Designing a nanobody against a Plantibacter YdeI/OmpD-associated protein

The target was the Plantibacter protein annotated as Bacteriocin-protection, YdeI or OmpD-Associated, possibly a single domain of it.

Target sequence: MGRHADVGAAPLSATGTVVRLRPDLEEAIDDAGRLSFFRGLPNSAQRELAMWVERSDDAHRDARIEAVIELLAQRAVELRTAAPARTAGGQRR

Starting nanobody, numbered sequentially along the chain: QLQLVESGGGLVQAGGSMRLSCAASRNVDIPTWGWHRQAPGKQRELVAKIILRFPSYADSVKGRFTISRDNTKNTVYLQMNSLKVEDTAVYYCAAYDTDRNRTYWGQGTQVTVSS

Modelled complex:
């Protein structure tokens, strides 16, 4: 059983607001394998991305969803390559 | 349409700093902005890009340049530190309209770094 599901940061229940995504956006992010990464962003960034998609009309919604996915992919690559490594630990296998 | 106007360029000594500004003619719902540059005889290259609050940089400028955005002023900035002669170019602001799959460009501002 080696696959740990990426555990998204659970939103704080009493005072925090879960950034809700409409199903098509959430499913697209999840299908791209980026949902855990998205949920690791600050909530304000999650909200900015979600609201930007929601401000589109129906004709442009898919293009904005794809742009979000591309942004998440780019950001994930940048964080991996920009991390300063004292000694980059090879993950074991 | 959307017009972008760059400013802040000029002459600066190597090792110096300079800040470029890009003012948009109106408020727009475009989250992705960039700075490109073109040196004489070279192709235009991406220098820095910002998507919402998330910047990225060409390797040649990482650690020296900072892109930022002020939504209240419809303005994108490029702070350039530790300037080198190789940074001499015309710098262009770009806005990337995802909905229409088109890019808006400014007319550019010259940056000249003297040794």
């Amino acid at each position: 059983m080696g696959r740990h599901a990426d555990v998204g940061a659970a939103p704080l229940s009493a005072t925090g607001t879960v950034v809700r995504l409409r199903p098509d956006l959430e499913e697209a992010i999840d299908d791209a394998g980026r949902l855990s990464f998205f949920r690791g962003l600050p909530n304000s960034a999650q909200r900015e991305l979600a609201m930007w998609v929601e401000r589109s009309d129906d004709a442009h919604r898919d293009a904005r969803i794809e742009a979000v996915i591309e942004l998440l992919a780019q950001r994930a690559v940048e964080l991996r390559t920009a991390a300063p490594a004292r000694t980059a630990g090879g993950q074991r296998r | 349409q959307l017009q972008l106007v760059e400013s802040g360029g000029g002459l600066v000594q190597a090792g110096g700093s300079m800040r470029l500004s890009c003012a948009a003619s109106r408020n727009v719902d475009i989250p992705t902005w960039g700075w490109h540059r073109q040196a004489p005889g070279k192709q235009r290259e991406l220098v820095a890009k910002i998507i919402l609050r998330f910047p990225s940089y060409a390797d040649s400028v990482k650690g020296r340049f900072t892109i930022s955005r002020d939504n209240t002023k419809n303005t994108v900035y490029l702070q350039m530190n530790s300037l080198k002669v190789e940074d001499t170019a015309v710098y262009y602001c770009a806005a990337y309209d995802t909905d229409r799959n088109r890019t808006y460009w400014g007319q550019g501002t010259q940056v000249t770094v003297s040794s």

Every structure and effect on binding described here was predicted by computer rather than measured.

The first mutant combined Ile51Phe and Arg53Ser in the nanobody's CDR2 loop with Asp97Ser in CDR3. Ile51 had rested on target Leu71, Arg53 had touched target Ser44 and Ala45 and formed a salt bridge with Glu48, and Asp97 had no stable partner. The mutant outperformed the start in silico, and all three substitutions were carried forward. Phe51 spanned target Trp52, Ala67 and Leu71, Ser53 hydrogen-bonded to Glu48, and binder Leu52 and Phe54 gained target Trp52 and Leu49, respectively. Fuller hydrophobic packing probably helped, though no single substitution could be credited.

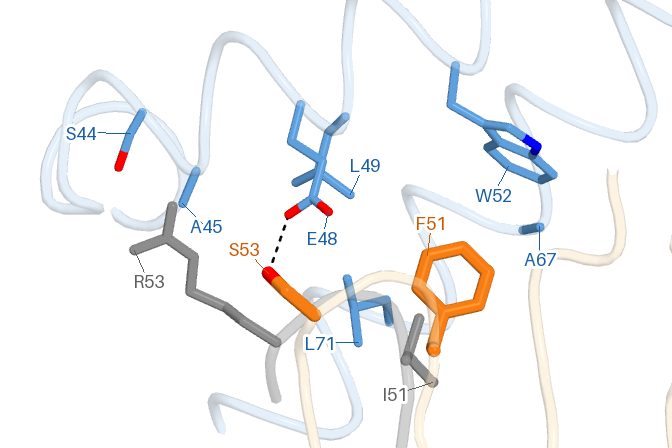
Ile51Phe and Arg53Ser, with old side chains in gray, new ones in orange, and target residues including Glu48, Trp52 and Leu71 in blue. Here and below, any dashes link polar atoms that lie close in one sampled model; the description keeps to bonds found in a majority of the models.

Next came Phe54Met and Ser56Tyr in CDR2, with Thr98Asn in CDR3. Phe54 had covered target Ala45, Leu49, Leu71 and Arg75, Ser56 had grazed Glu78, and Thr98 had sat against Trp52, Ala63 and Arg64. The set was predicted to weaken binding. Tyr56 leaned on Glu78, but Met54 kept only the leucines and Asn98 hardly reached the target. The new contact apparently did not repay the lost packing.

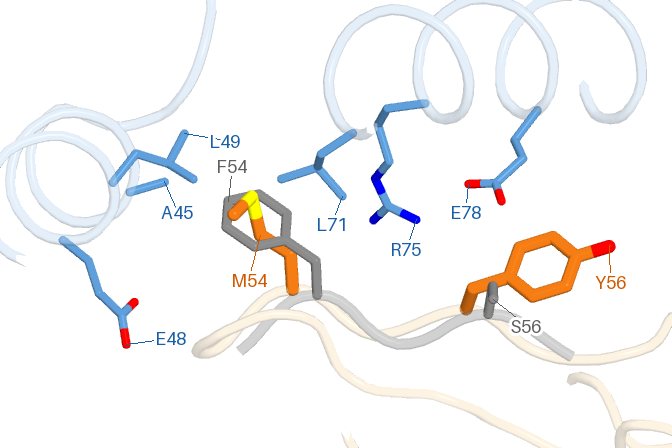
Phe54Met and Ser56Tyr with target Leu49, Leu71, Arg75 and Glu78.

Another mutant joined Asp29Gly in CDR1 to Ser56Asn and, in CDR3, Asp99Glu. Asp29 had formed salt bridges with target Arg55 and Arg64, Ser56 had lain near Glu78, and Asp99 had touched His60 while pairing with Arg64. It underperformed by a wide margin in silico. Asn56 hydrogen-bonded to Glu78 and Glu99 retained Arg64, but Gly29 held nothing, and binder Phe51 and Thr98 lost some packing. Removing an acid facing target arginines was a likely cost.

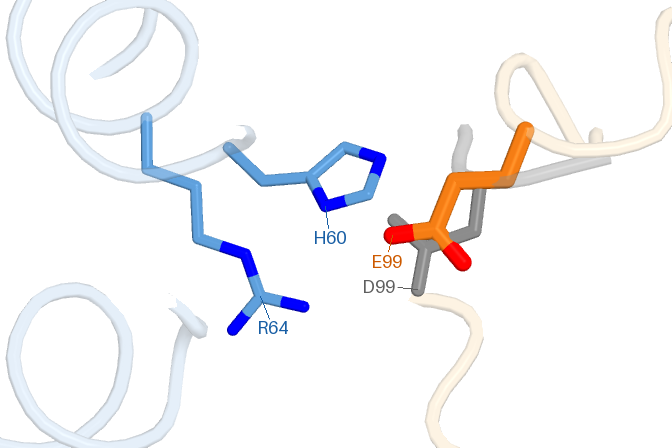
Asp99Glu with target His60 and Arg64, the old binder overlaid on the new pose.

Asp29Glu, Phe54His and Pro55Phe altered that same acid, the ring over the target's leucines, and a CDR2 proline with a backbone hydrogen bond to target Arg75. By the model, this mutant was less likely to bind. Glu29 kept only target Arg55, His54 kept only Leu71, and Phe55 merely brushed Arg75. The smaller, more polar histidine may have covered the hydrophobic patch poorly.

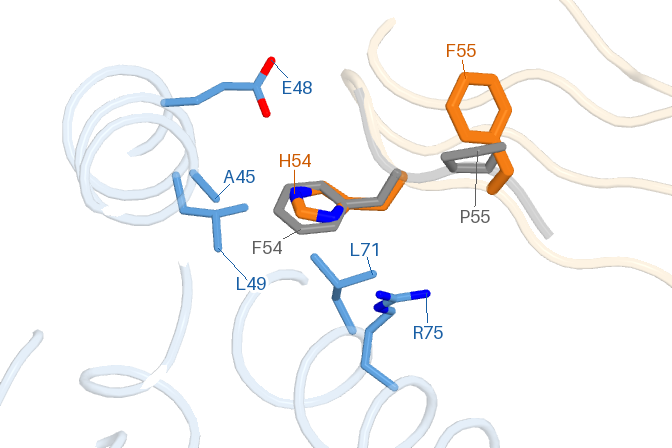
Phe54His and Pro55Phe with target Ala45, Leu49, Leu71 and Arg75.

Thr98Ile and Asp99Ser changed the CDR3 pair that together touched target Trp52, His60, Ala63 and Arg64. Predicted binding weakened. Ile98 retained just Trp52 and Ser99 just His60. Serine has no charge to offer Arg64, so the missing salt bridge plausibly contributed, along with the thinner packing.

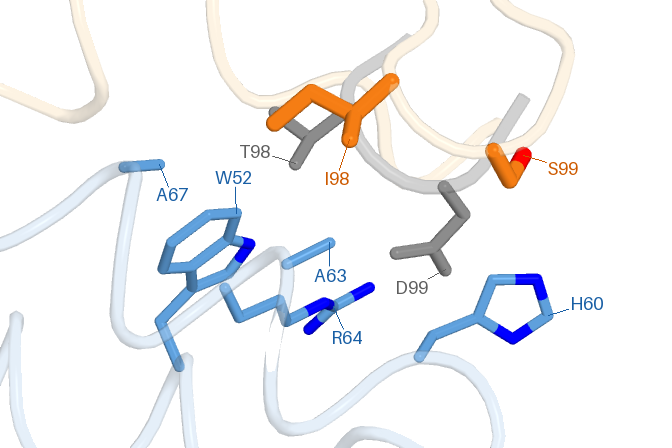
Thr98Ile and Asp99Ser with target Trp52, His60, Ala63 and Arg64.

In CDR2, Leu52Asn and Ser53Thr replaced the leucine lying against target Glu48, Leu49 and Trp52 and the serine bonded to Glu48. The mutant underperformed the best design so far in silico. Both new residues made only glancing contact, and the hydrogen bonds disappeared. Asparagine was probably too polar for this surface, and threonine's extra methyl may have disturbed the bonding geometry.

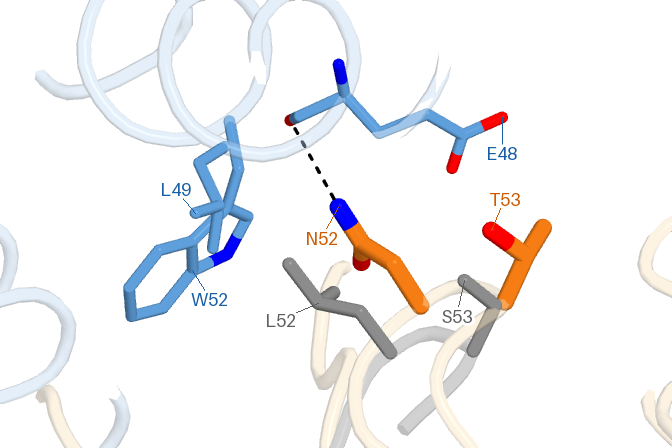
Leu52Asn and Ser53Thr with target Glu48, Leu49 and Trp52.

Phe54Arg, Pro55Ile and Ser56Arg rewrote the stretch that had met target Ala45, Leu49, Leu71 and Arg75 and approached Glu78. The model rated this mutant far less likely to bind. It could not be placed reliably on the target, leaving its contacts unknown. A positive charge at position 54 would plausibly sit badly among leucines and beside Arg75.

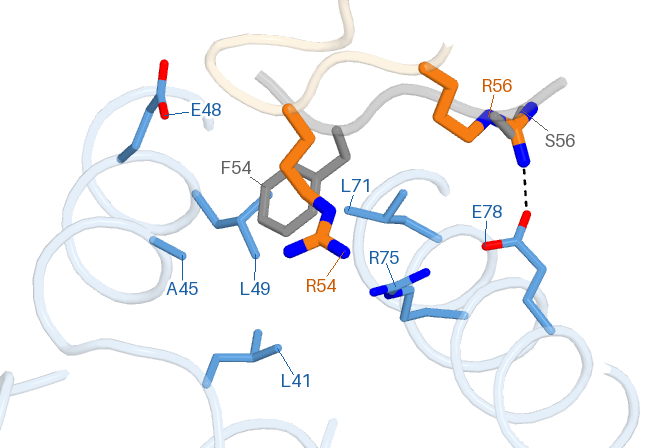
Phe54Arg and Ser56Arg with target Leu49, Leu71, Arg75 and Glu78.

Thr32Val in CDR1, with Arg100Leu and Asn101Gly in CDR3, changed residues that had no lasting contact with the target. The combination was predicted to weaken binding. The replacements found no partners either, while binder Thr98 lost target Ala63. Loop shape may have changed, but the contacts explained little.

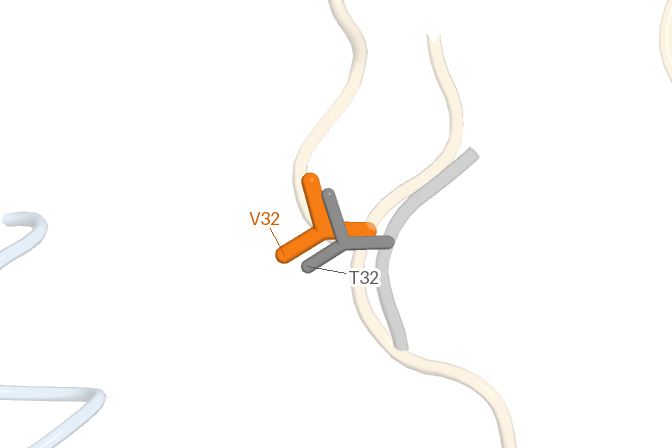
Thr32Val, with no target residue near enough to draw.

The next mutant carried Thr32His, Phe51Leu and Arg100Leu. Of the old residues, only Phe51 had engaged the target, at Trp52, Ala67 and Leu71. Predicted binding fell sharply. Leu51 reached only Leu71, and the other two stayed off the interface. In this pose leucine seemed unable to span what the ring had covered, although its companions may have shared the blame.

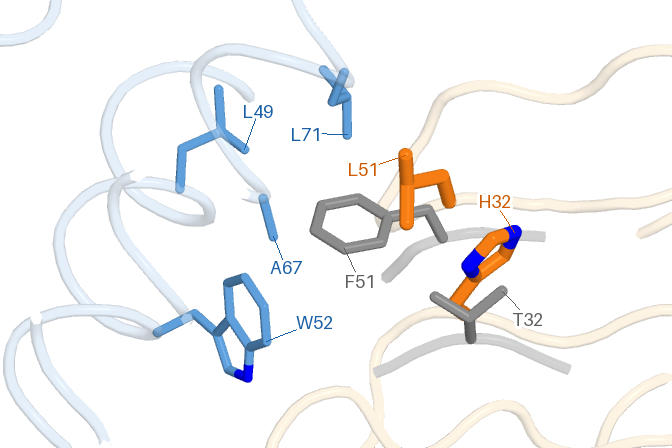
Phe51Leu and Thr32His with target Trp52, Ala67 and Leu71.

Ser56Trp and Asp99Phe put aromatic rings in place of the serine near target Glu78 and the aspartate against His60 and Arg64. This mutant underperformed heavily in silico. The pose moved, Trp56 still only skimmed Glu78, and Phe99 kept His60 without the salt bridge. Binder Thr98 also lost target Trp52 and Ala63, suggesting that the charge pair had helped hold CDR3 in place.

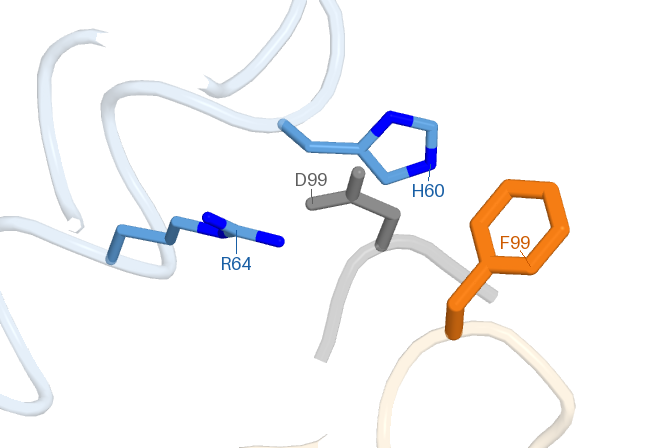
Asp99Phe with target His60 and Arg64.

Phe51Leu was then paired with Pro55Asp, changing the ring on target Trp52, Ala67 and Leu71 and the proline bonded to Arg75. Binding was predicted to be much weaker. Leu51 again held only Leu71, and binder Leu52 came away from target Trp52. Despite its complementary charge, Asp55 scarcely met Arg75. Reduced packing and the lost backbone hydrogen bond probably both mattered.

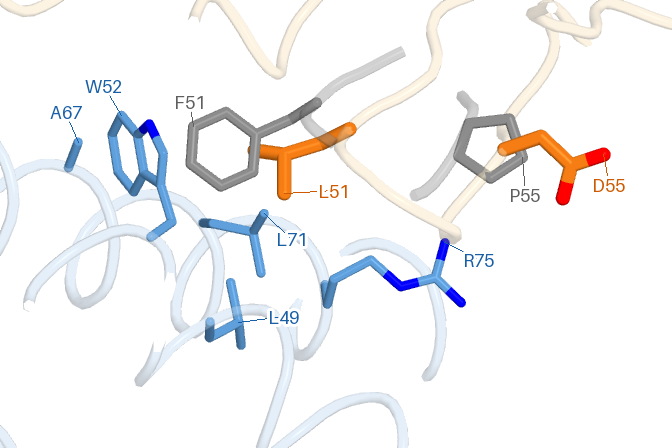
Phe51Leu and Pro55Asp with target Trp52, Ala67, Leu71 and Arg75.

Tyr96Gln and Arg102Glu changed two CDR3 residues that had no lasting contact with the target. The pair was predicted to strengthen binding, and both joined the best design so far. Neither new residue engaged the target, and binder Leu52 lost target Leu49, so the contacts did not explain the gain. A more negative loop might have suited the target's arginine-bearing face.

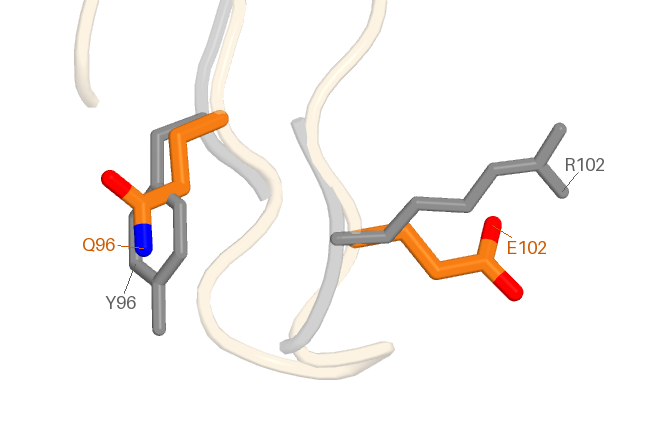
Tyr96Gln and Arg102Glu, with no target residue near enough to draw.

On that background, Arg100Leu and Thr103Ser altered two more CDR3 residues without stable partners. Predicted binding was essentially unchanged, and neither was kept. The new side chains also stayed clear of the target, which may be why they were tolerated.

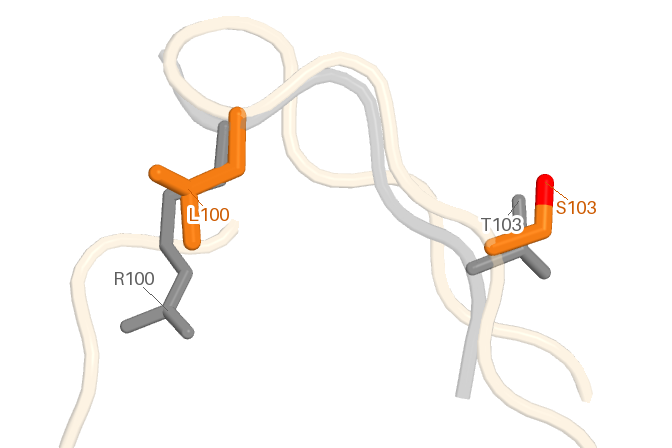
Arg100Leu and Thr103Ser, with no target residue within drawing range.

Ser53Ala, Phe54Ile and Asp99Leu replaced the residues holding target Glu48, the patch around Leu49 and Leu71, and His60 with Arg64, respectively. The mutant was far less likely to bind, by the model. In a shifted pose, Ala53 only brushed Glu48, Ile54 kept Ala45 and Leu49, and Leu99 grazed Ala63. Binder Phe51 and Leu52 picked up target Leu49, but this apparently could not offset the missing hydrogen bonds and salt bridge.

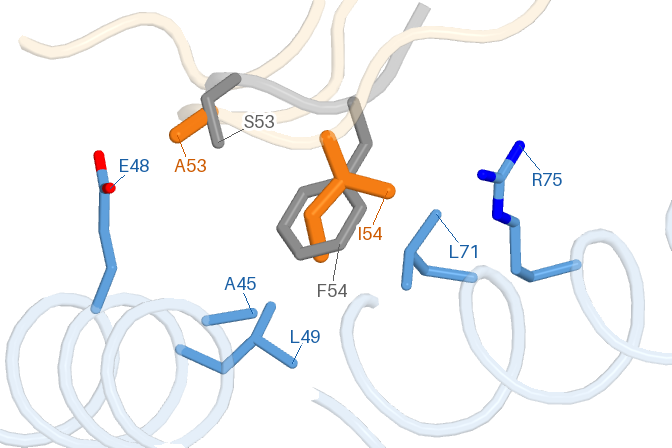
Phe54Ile and Ser53Ala with target Ala45, Glu48, Leu49 and Leu71.

Phe51Ile, Ser53Arg and Gln96Tyr restored three starting residues. Phe51 had covered target Trp52, Ala67 and Leu71, Ser53 had bonded to Glu48, and Gln96 had no partner. The mutant greatly underperformed in silico. Arg53 regained its salt bridge, but Ile51 touched only Leu71, binder Leu52 traded target Trp52 for Leu49, and Phe54 lost Leu49. Close packing of CDR2 seemed to be worth more than this charge pair.

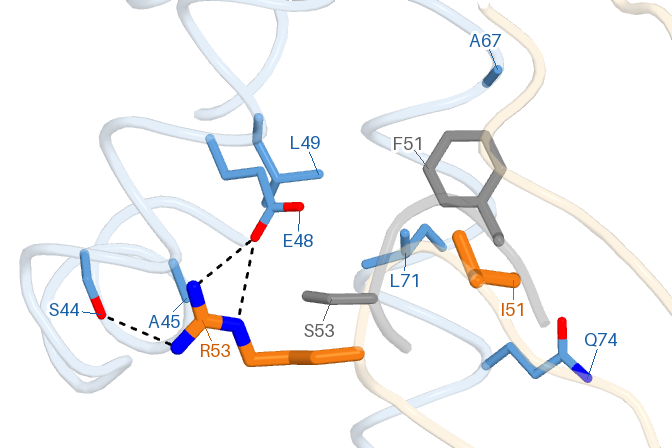
Ser53Arg and Phe51Ile with target Ser44, Ala45, Glu48 and Leu71.

Gln96Tyr, Ser97Asn and Arg100Leu followed, all at CDR3 positions lacking steady contact. They were predicted to weaken binding. None gained a partner, while binder Thr98 lost target Arg64 and Leu52 recovered target Leu49. The effect was presumably indirect and could not be assigned to one substitution.

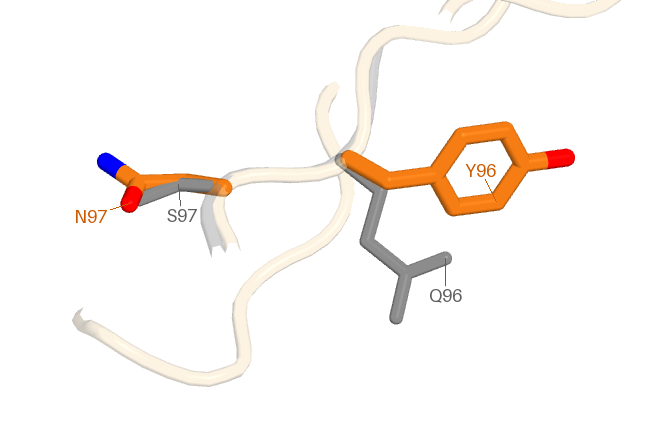
Gln96Tyr and Ser97Asn, with no target residue close enough to show.

Phe51Leu and Phe54Val removed both CDR2 rings, which together had covered target Ala45, Leu49, Trp52, Ala67, Leu71 and Arg75. The mutant roughly matched the best design so far in silico and was not kept. The nanobody repositioned, letting Leu51 reach target Leu49, Trp52, Ala67, Val68 and Leu71, while Val54 held Ala45 and the leucines. Binder Leu46 met target Gln74 and Arg75, and binder Lys49 met Leu71. This packing may have compensated for losing the bonds from Asp29 to target Arg55 and from Pro55 to Arg75.

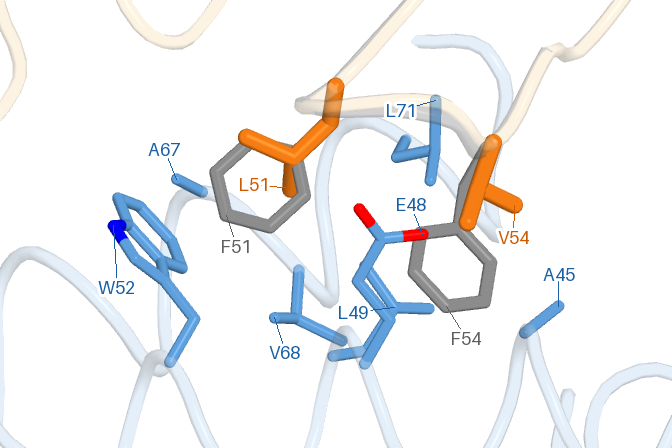
Phe51Leu and Phe54Val with target Leu49, Trp52, Val68 and Leu71, the old binder overlaid on the new pose.

Phe51Leu, Phe54Tyr and Ser56Gly changed the same rings and the serine skimming target Gln74 and Glu78. Predicted binding dropped steeply. No reliable pose emerged, so contacts could not explain the result. Tyrosine's hydroxyl may have been awkward on the hydrophobic patch, or glycine may have loosened the loop.

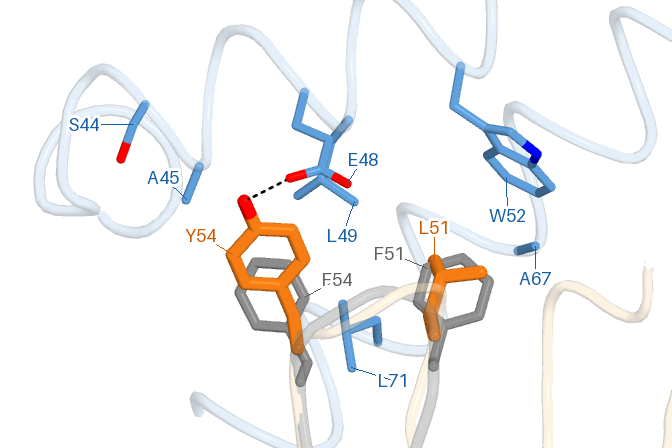
Phe54Tyr and Phe51Leu with target Ala45, Leu49, Trp52 and Leu71.

Ser53Lys and Asp99Thr replaced the serine bonded to target Glu48 and the aspartate against His60 and Arg64. By the model, binding became far less likely. Lys53 lay against Glu48 without forming a salt bridge, Thr99 kept only His60, and binder Thr98 lost target Arg64. Giving up polar bonds in both loops was the probable cause.

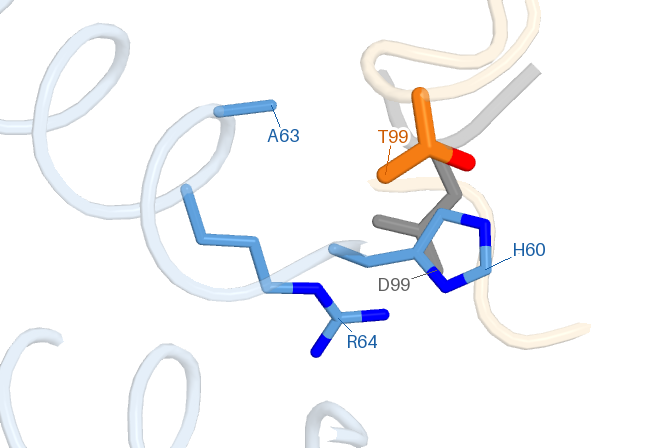
Asp99Thr with target His60, Ala63 and Arg64.

The best design overall carried Ile51Phe, Arg53Ser, Tyr96Gln, Asp97Ser and Arg102Glu. It far outperformed the start in silico, and its interface was predicted with confidence.

Final sequence: QLQLVESGGGLVQAGGSMRLSCAASRNVDIPTWGWHRQAPGKQRELVAKIFLSFPSYADSVKGRFTISRDNTKNTVYLQMNSLKVEDTAVYYCAAQSTDRNETYWGQGTQVTVSS

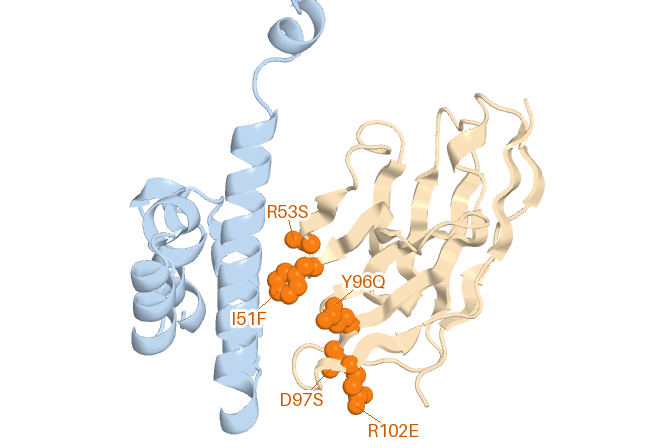
The whole final complex, with the target pale blue, the binder pale orange, and side chains that differ from the start as orange spheres.

The predictions favored a hydrophobic CDR2 laid across the target's helices: Phe51 on target Trp52, Ala67 and Leu71, Leu52 on target Glu48 and Trp52, and Phe54 on target Ala45, Leu49, Leu71 and Arg75. Binder Pro31 and Thr98 added packing around target Trp52. Smaller hydrophobic residues at 51 and 54 broke even only as a leucine and valine pair in a shifted pose.

Around that core, the model preferred a small hydrogen-bonding serine at 53 for target Glu48, proline at 55 with its backbone bond to target Arg75, and aspartates at 29 and 99 for target Arg55 and Arg64. It also favored Gln96 and Glu102 together, though neither made steady contact.

Judging from mutants that each carried several substitutions, the predictions argued against polar or charged residues at binder positions 52 and 54, long basic ones at 53, and loss of the acids at 29 and 99. Extra bulk at 56 never made up for changes elsewhere, and positions off the interface were not always free to vary.